Q: The target is a Rap1a immunity protein domain-containing protein from Hyphomicrobiales.

Target sequence: MTRARKLKISSILAGSLVFAIDSTAFADQQFDADKVMKEMDEVQRYTYLAGVIEGLAVARYMKDGKQSAGMNCIYDWFYDDKSTVDTIYAAFRKYGTYPPGSVVDVLAKQKCGE

Starting antibody Fv, with each chain numbered sequentially: VH: QVQLTESGPGLVAPSQSLSITCTVSGFSAFLRFAHWVRQPPGKGLEWLVVIFNILFPEYNSALKSRLSISKDNSKSQVFLKMNSLQTDDTAMYYCARLSSRSYWGQGTTLTVSS VL: DIELTQSPATLSVTPGDSVSLSCRASQSIGENLHWYQQKSHESPRLLIKYASQKVSGIPSRFSGSGSGTDFTLSINSVETEDFGMYFCQQDLQASYTFGGGTKLEIK

This is the structural model for those sequences.
């Protein structure tokens, strides 16, 4: 099987078979907190965390029936508390084999309730 | 340091539409929780609308049919539009971040007069 | 919408007096109540967040209390720079309403 030539030099192009080539190998790869700390630079890590925080905050807002208190707590915890990023990095080092989104979720719930 | 600057038309005739721009500058390159608030001369503050980074806007229920908000993250700008202006829409218009952390622009005056 | 009623509308005092400003919500808002100060020709400034949490840089003479429907902003020993408008605001749910304001003025 040859990659279709329309699979472009762009890293984005994937025919249906591109995902099938290593679907088991892809499924065996574990994205965890250790990979965030070891394979990302500081800008990539912060951007990743901001994405997780935005998702958690929106989810909390919707769960709370569009009441803003929980969402605002999560946003303030991440953006306005200068110690938060270091707290998250320490947790990623301690719980390196855990999914990083789950680690952040736990910390956010400890700060802001469920 | 975050700075918010409003710009608008100043004077508008009744029945026309308002378009005001809020430009965000400083360490936080774009406004994640943009509110618009207005204040008629000698009167109190009236909350108009909020847009969150990825959520749908929430509008003042009494003004919803006349308001729209949008943003352009690449330009760090938030836009307020209001239709069918009347003289009682004369006010200072502020863009702001509210709640636990507060940033306000200096405001821009809109006068609706024939 | 949640209405916020501030009282009194005007409070005339001499510098050095201690005062309390009231904000009442039309339904329970927990502690989701914030206090702003607006001096003449200035934008509003946040004083107290979540009913009782003083914002960094705000003088110690300012304090907030209350929960549910009844909230108070207290100023111990008013100074001349404290004169202006004071607004409460709720952010429990949209519309994120402001109270009508209390004017603190020199007697």
């Amino acid at each position: 099987m040859t990659r279709a030539r329309k699979l472009k030099i762009s890293s984005i192009l994937a025919g249906s078979l591109v995902f099938a080539i290593d679907s088991t190998a892809f499924a065996d790869q574990q994205f965890d907190a250790d990979k965030v700390m070891k394979e990302m630079d500081e800008v990539q890590r912060y951007t990743y965390l901001a994405g997780v925080i935005e998702g958690l905050a929106v989810a909390r807002y919707m769960k709370d029936g569009k009441q803003s208190a929980g969402m605002n707590c999560i946003y303030d915890w991440f953006y306005d508390d200068k110690s938060t990023v270091d707290t998250i990095y320490a947790a990623f080092r301690k719980y390196g084999t855990y999914p990083p989104g789950s680690v952040v979720d736990v910390l956010a719930k400890q700060k802001c309730g469920e | 340091q975050v700075q918010l600057t409003e710009s608008g038309p100043g004077l508008v005739a009744p029945s026309q539409s308002l378009s005001i721009t809020c430009t965000v500058s400083g360490f936080s390159a774009f406004l994640r929780f943009a509110h618009w608030v207005r204040q008629p001369p000698g009167k109190g503050l009236e909350w108009l609308v909020v847009i969150f980074n990825i959520l749908f806007p929430e509008y003042n229920s009494a003004l919803k049919s006349r308001l729209s908000i949008s943003k352009d993250n690449s330009k760090s700008q938030v836009f307020l539009k209001m239709n069918s202006l009347q003289t009682d829409d004369t006010a200072m218009y502020y863009c702001a971040r509210l709640s636990s952390r507060s940033y306000w622009g200096q405001g821009t005056t809109l006068t609706v007069s024939s | 919408d949640i209405e916020l009623t501030q009282s009194p509308a005007t409070l005339s005092v001499t510098p050095g007096d201690s005062v309390s400003l009231s904000c009442r919500a039309s339904q329970s808002i927990g502690e989701n109540l914030h206090w702003y100060q607006q001096k003449s020709h200035e934008s509003p400034r946040l004083l107290i967040k979540y009913a009782s949490q003083k914002v960094s840089g705000i003088p110690s003479r300012f304090s907030g209390s209350g929960s549910g429907t009844d909230f108070t902003l207290s100023i111990n020993s008013v100074e001349t720079e404290d004169f202006g408008m004071y607004f409460c605001q709720q952010d429990l749910q949209a519309s994120y309403t402001f109270g009508g304001g209390t004017k603190l003025e020199i007697k």

A: Everything said here about structures and binding comes from computed predictions, not measurements.

Q: The first mutant combines heavy-chain L55Y and light-chain Y50W. L55 has no steady contact, and Y50 grazes target N72 and D76. Which direction does predicted binding move?

A: Downward, so the starting design stays. No reliable pose emerges. Both side chains grow, so crowding is possible, but neither can be blamed individually.

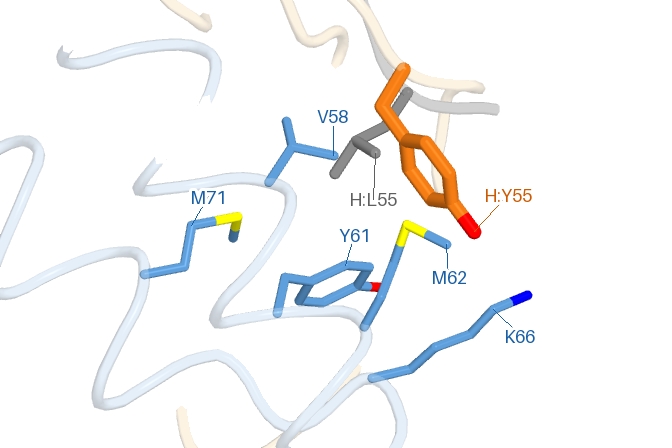
Heavy-chain L55Y near target V58, Y61, M62, K66 and M71, with the old side chain gray, the new one orange and target residues blue. Throughout, dashed lines are the polar contacts of just the one model drawn; the text goes by what most predictions agree on, which may be fewer bonds.

Q: Heavy-chain R32 forms a salt bridge with target E54, and both hydrogen-bonds to and packs against Y79. Does R32V, with light-chain Y50V, reduce the modelled hold?

A: No, it is about the same, and neither edit is kept. The valines make no steady contacts, but the pose shifts. Heavy-chain F27, N53 and Y103 pick up target Y79, E54 and D80 respectively, which may compensate.

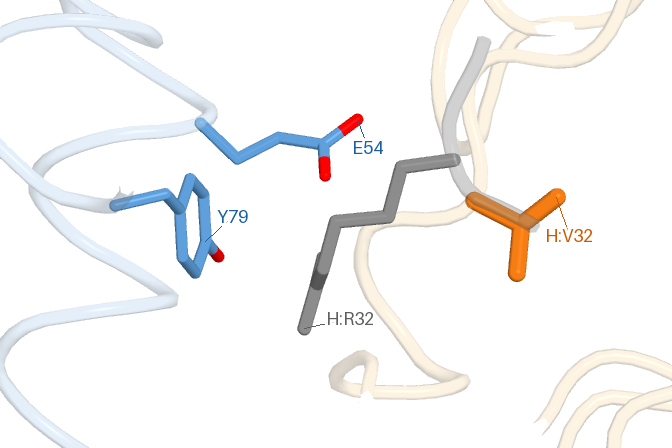
Heavy-chain R32V with target E54 and Y79.

Q: Heavy-chain E58 hydrogen-bonds to target Y61 and pairs with K66, while light-chain D91 hydrogen-bonds to S68 and N72. What happens with heavy-chain E58K and light-chain D91T?

A: Predicted binding deteriorates, and both are dropped. The pose is uncertain. Lysine could repel target K66, although the threonine may also contribute.

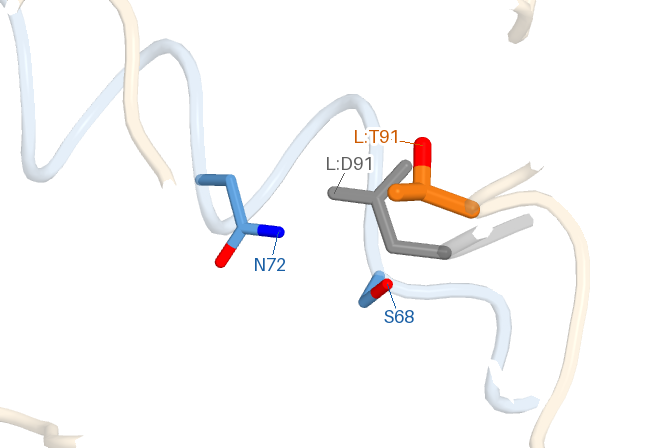
Light-chain D91T with target S68 and N72.

Q: Heavy-chain F33 rests against target Y75. Would F33Q be a predicted gain or loss?

A: Neither, so it is left out. Glutamine hydrogen-bonds to target N72, but light-chain D91 loses its bond there and heavy-chain R32 loses its salt bridge. It looks like an even trade.

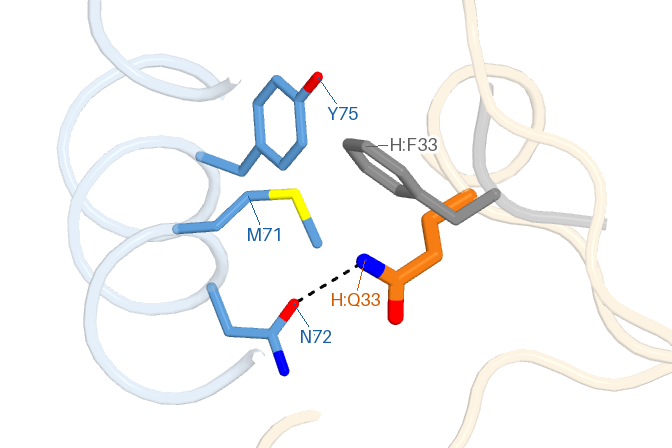
Heavy-chain F33Q with target M71, N72 and Y75.

Q: Heavy-chain F52 packs against target Y61 and M71, and heavy-chain R97 brushes D76 and D80. Should I prioritize F52W with R97L?

A: There is no particular reason to; predicted binding is level, and neither is retained. In a shifted pose, tryptophan keeps only target M71 and leucine has no steady partner. The larger ring appears to add nothing.

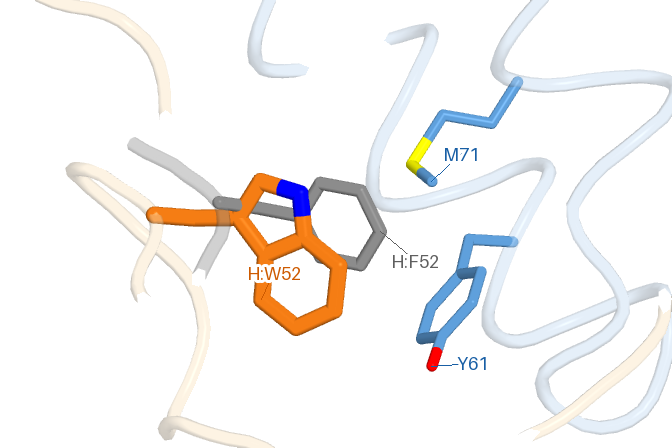
Heavy-chain F52W with target Y61 and M71.

Q: True or false: heavy-chain R97Y alone, replacing that arginine beside target D76 and D80, would boost predicted affinity.

A: False; it goes down, and arginine stays. No dependable pose forms. Since leucine was tolerated in the previous pair, the rigid ring may matter more than the lost charge.

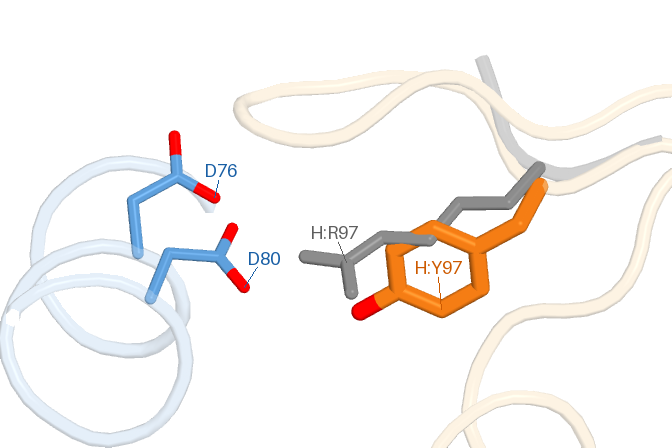
Heavy-chain R97Y laid onto the earlier design's pose, with target D76 and D80.

Q: Heavy-chain A29 has no steady contact, and heavy-chain F33 lies against target Y75. Which way does predicted binding move with A29H and F33M?

A: Upward, making this the best design so far. Histidine hydrogen-bonds to target Y46 and packs against Y46 and Y79. Methionine meets target M71, and heavy-chain R32 now covers Y75. Reaching more aromatic surface plausibly helps, though the edits' shares cannot be separated.

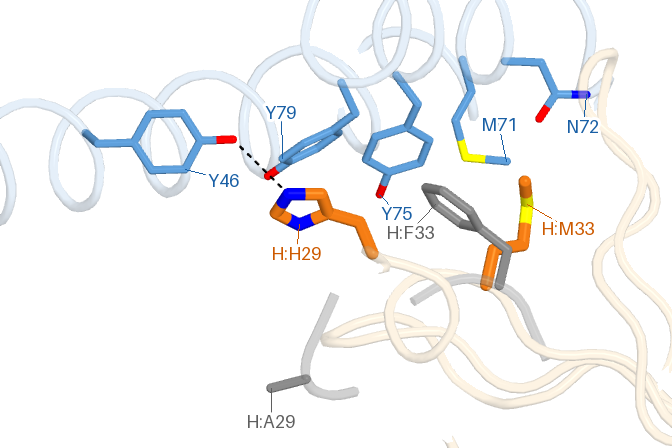
Heavy-chain F33M and A29H with target Y46, M71, N72, Y75 and Y79.

Q: In that design, heavy-chain I54 touches target E54 and V58, while light-chain Y50 still skims N72 and D76. Do I54V and Y50S weaken the modelled hold?

A: No, it is essentially unaffected, and neither is adopted. Valine keeps both contacts, suggesting that a smaller branched side chain suffices. Serine makes no steady contact.

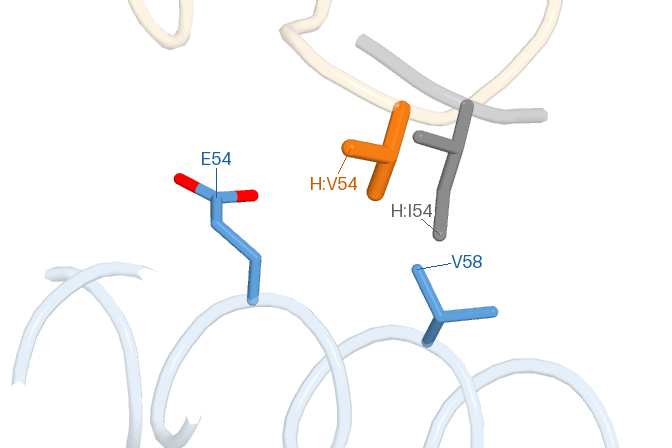
Heavy-chain I54V with target E54 and V58.

Q: Light-chain D91 bonds to target S68 through a backbone hydrogen bond. What happens with D91S?

A: Predicted binding deteriorates, so this mutant is set aside. Its pose is unreliable, and the old contact does not explain why, since serine could in principle keep it.

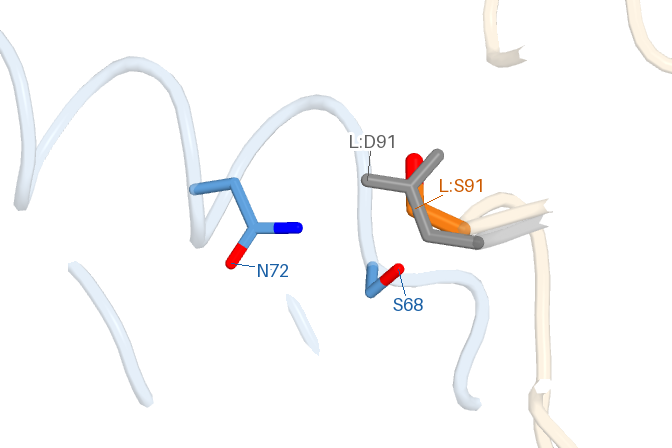
Light-chain D91S with target S68 and N72.

Q: Heavy-chain I54 sits against target E54 and V58, and heavy-chain R101 against D80. Would I54W with R101N be a computed gain or loss?

A: Neither, and the best design so far stands. Tryptophan keeps target E54 but loses V58. Asparagine packs against and hydrogen-bonds to target D80, so that contact seems not to require a positive charge.

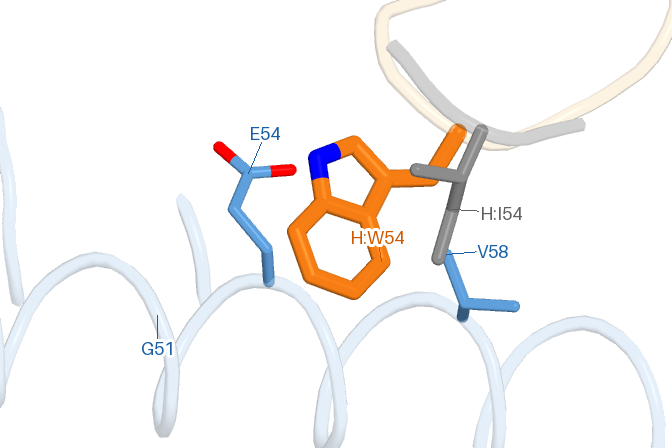
Heavy-chain I54W with target G51, E54 and V58.

Q: Heavy-chain R32 now packs against target Y75 and Y79, and light-chain D91 has its backbone bond to S68. Should I prioritize heavy-chain R32P with light-chain D91S?

A: Yes; predicted binding rises, and both are carried forward. Proline keeps both tyrosine contacts, and serine makes a backbone hydrogen bond to target N72. D91S alone fared worse, so proline appears to make the difference, perhaps by stiffening CDR-H1. Whether it needs the serine is untested.

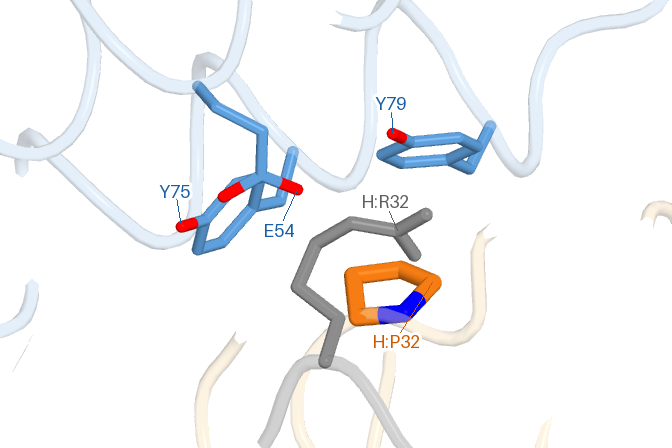
Heavy-chain R32P with target E54, Y75 and Y79.

Q: Heavy-chain R101 contacts target D80 but lies near the like-charged K82, and light-chain N32 grazes A69. True or false: R101F with N32L boosts predicted affinity.

A: False; it stays level, and neither is kept. Leucine packs against target A69, while phenylalanine finds no steady partner. Heavy-chain L98 and S99 gain contacts, but heavy-chain R97 loses its salt bridge to target D80, so the changes may cancel.

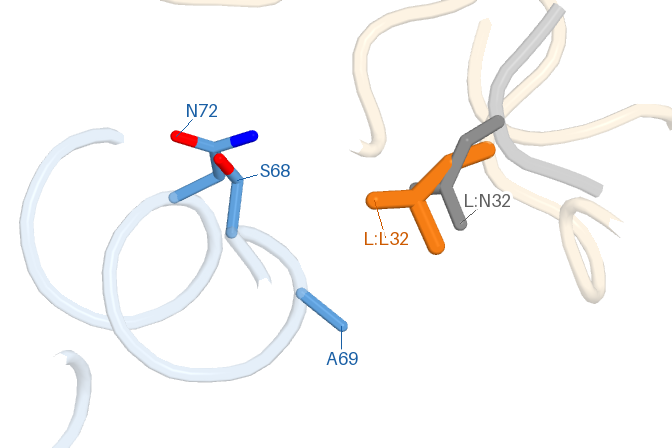
Light-chain N32L with target S68, A69 and N72.

Q: Light-chain Q93 only brushes target K66, Q67 and S68. Which direction does predicted binding take with Q93L?

A: Upward, and this becomes the best design so far. Leucine packs against target Q67. Light-chain Y96 also gains a hydrogen bond to target N72, and heavy-chain H29 packs against V43 and Y46, so the benefit may come partly from better overall seating.

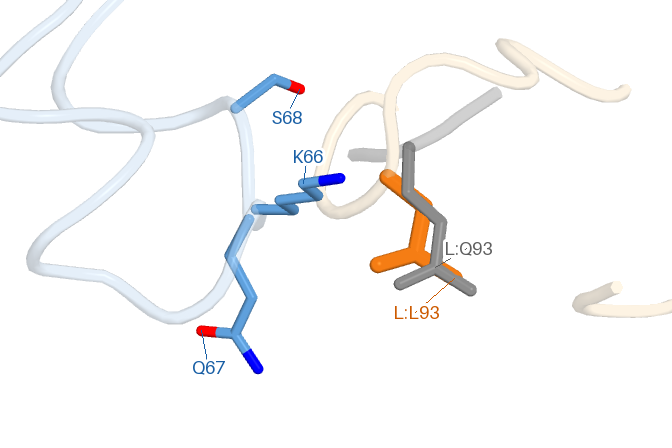
Light-chain Q93L with target K66, Q67 and S68.

Q: Next door, light-chain A94 lightly touches target Y61 and S68. Does A94F reduce the modelled hold?

A: Yes, sharply, so alanine stays. No trustworthy pose remains. The space beside target Y61 is probably too tight for a phenyl ring.

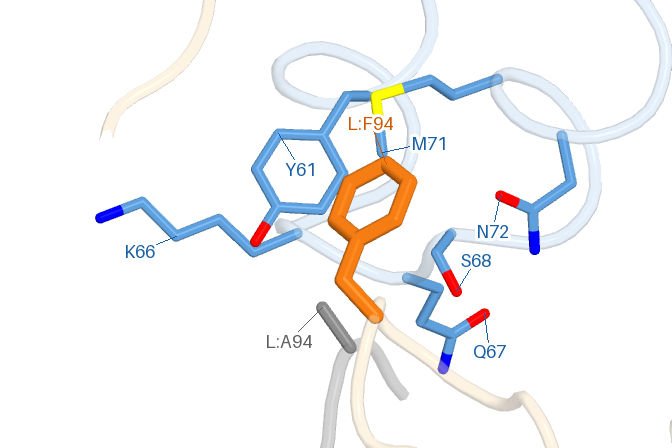
Light-chain A94F laid onto the earlier design's pose, with target Y61, K66, Q67, S68, M71 and N72.

Q: Heavy-chain P32 rests on target Y79, and heavy-chain L55 now packs against V58 and Y61. What happens with P32A and L55G?

A: Predicted binding deteriorates greatly, and both are discarded. Alanine only skims the target, glycine has no steady contact, and heavy-chain F27, H29 and I54 each lose packing despite gains elsewhere. Less nonpolar contact and looser loops are likely causes, though neither edit is isolated.

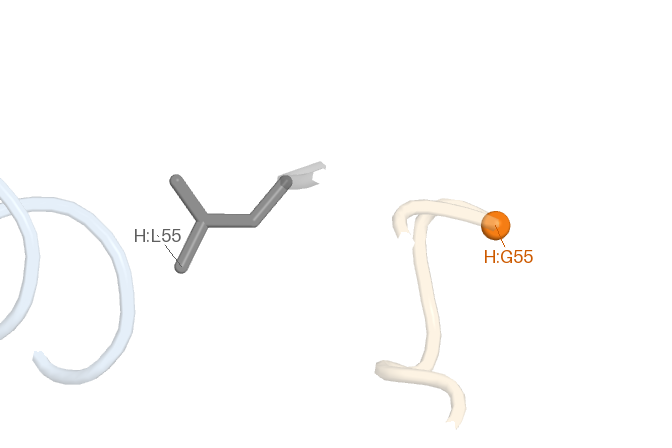
Heavy-chain L55G, with the old binder laid onto the new pose and no target residue close enough to draw.

Q: Heavy-chain N53 hydrogen-bonds to and packs against target E54, while heavy-chain S102 has no steady contact. Would N53G with S102D be a predicted gain or loss?

A: A large loss, so neither stays. Glycine gives up the bond, and aspartate finds no partner. Heavy-chain S99 and S100 lose hydrogen bonds to target D80 and D76, although others form. The missing amide could be responsible, as could extra negative charge on a loop facing acidic residues.

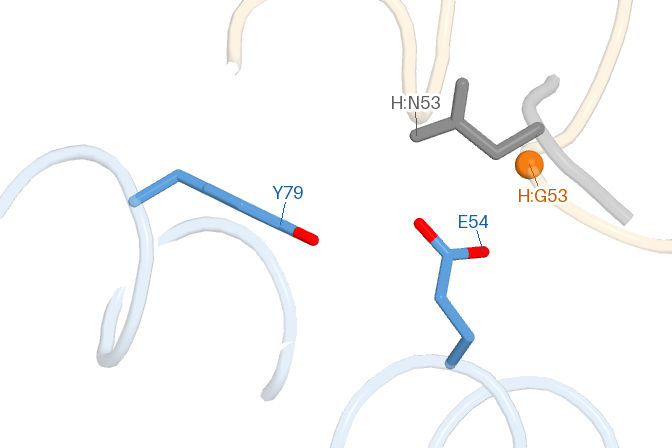
Heavy-chain N53G with target E54 and Y79.

Q: Light-chain Y50 just grazes target D76. Should I prioritize Y50K?

A: Yes; predicted binding rises, and the edit is kept. Lysine only brushes target A69 and forms no salt bridge. Light-chain A94 gains packing against target Y61, while light-chain L93 loses Q67. These contacts explain little. Long-range attraction to the acidic patch is possible, and would fit the level results of the pairs containing valine or serine here.

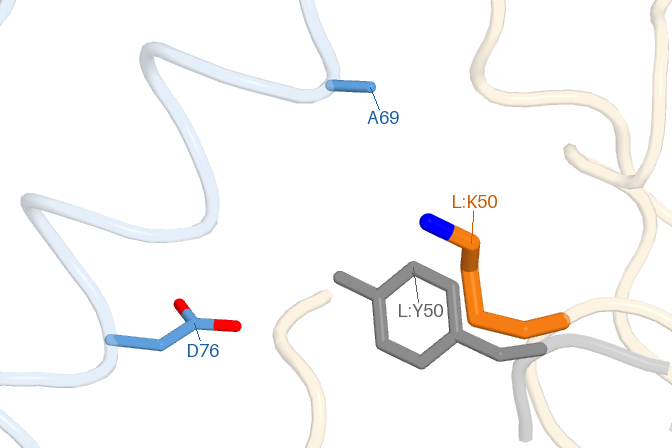
Light-chain Y50K with target A69 and D76.

Q: Which design is best overall?

A: That last mutant, predicted to bind far better than the start and with a confidently modelled interface. It carries heavy-chain A29H, R32P and F33M, and light-chain Y50K, D91S and Q93L.

Final sequence: VH: QVQLTESGPGLVAPSQSLSITCTVSGFSHFLPMAHWVRQPPGKGLEWLVVIFNILFPEYNSALKSRLSISKDNSKSQVFLKMNSLQTDDTAMYYCARLSSRSYWGQGTTLTVSS VL: DIELTQSPATLSVTPGDSVSLSCRASQSIGENLHWYQQKSHESPRLLIKKASQKVSGIPSRFSGSGSGTDFTLSINSVETEDFGMYFCQQSLLASYTFGGGTKLEIK

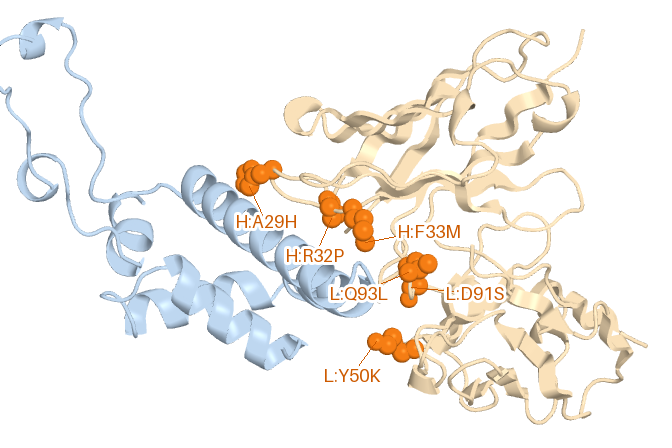
The whole final complex, with the target pale blue, the binder pale orange and side chains that differ from the start as orange spheres.

Q: What does this target want from a binder?

A: The predictions favor ring-shaped and nonpolar side chains against its helices. Heavy-chain H29 covers target V43 and Y46, heavy-chain F27, F30 and P32 meet Y79, and heavy-chain M33 meets Y75. In CDR-H2, F52, I54 and L55 cover target M71, V58 and Y61, with larger rings offering no predicted advantage.

The target's acidic residues favor hydrogen-bond donors and positive charge: heavy-chain N53 for target E54, and heavy-chain R97, S99, S100 and R101 for D76 and D80. On the light chain, S91 and L92 make backbone bonds to target S68, and Y96 bonds to N72. Light-chain lysine at 50 and leucine at 93 are favored despite little direct contact, and position 94 should stay small.

The predictions argue against light-chain A94F, heavy-chain R97Y, and light-chain D91S without heavy-chain R32P. Also avoid glycine at heavy-chain 53 or 55, lysine at 58 and aspartate at 102, though each of these fared badly only as part of a pair.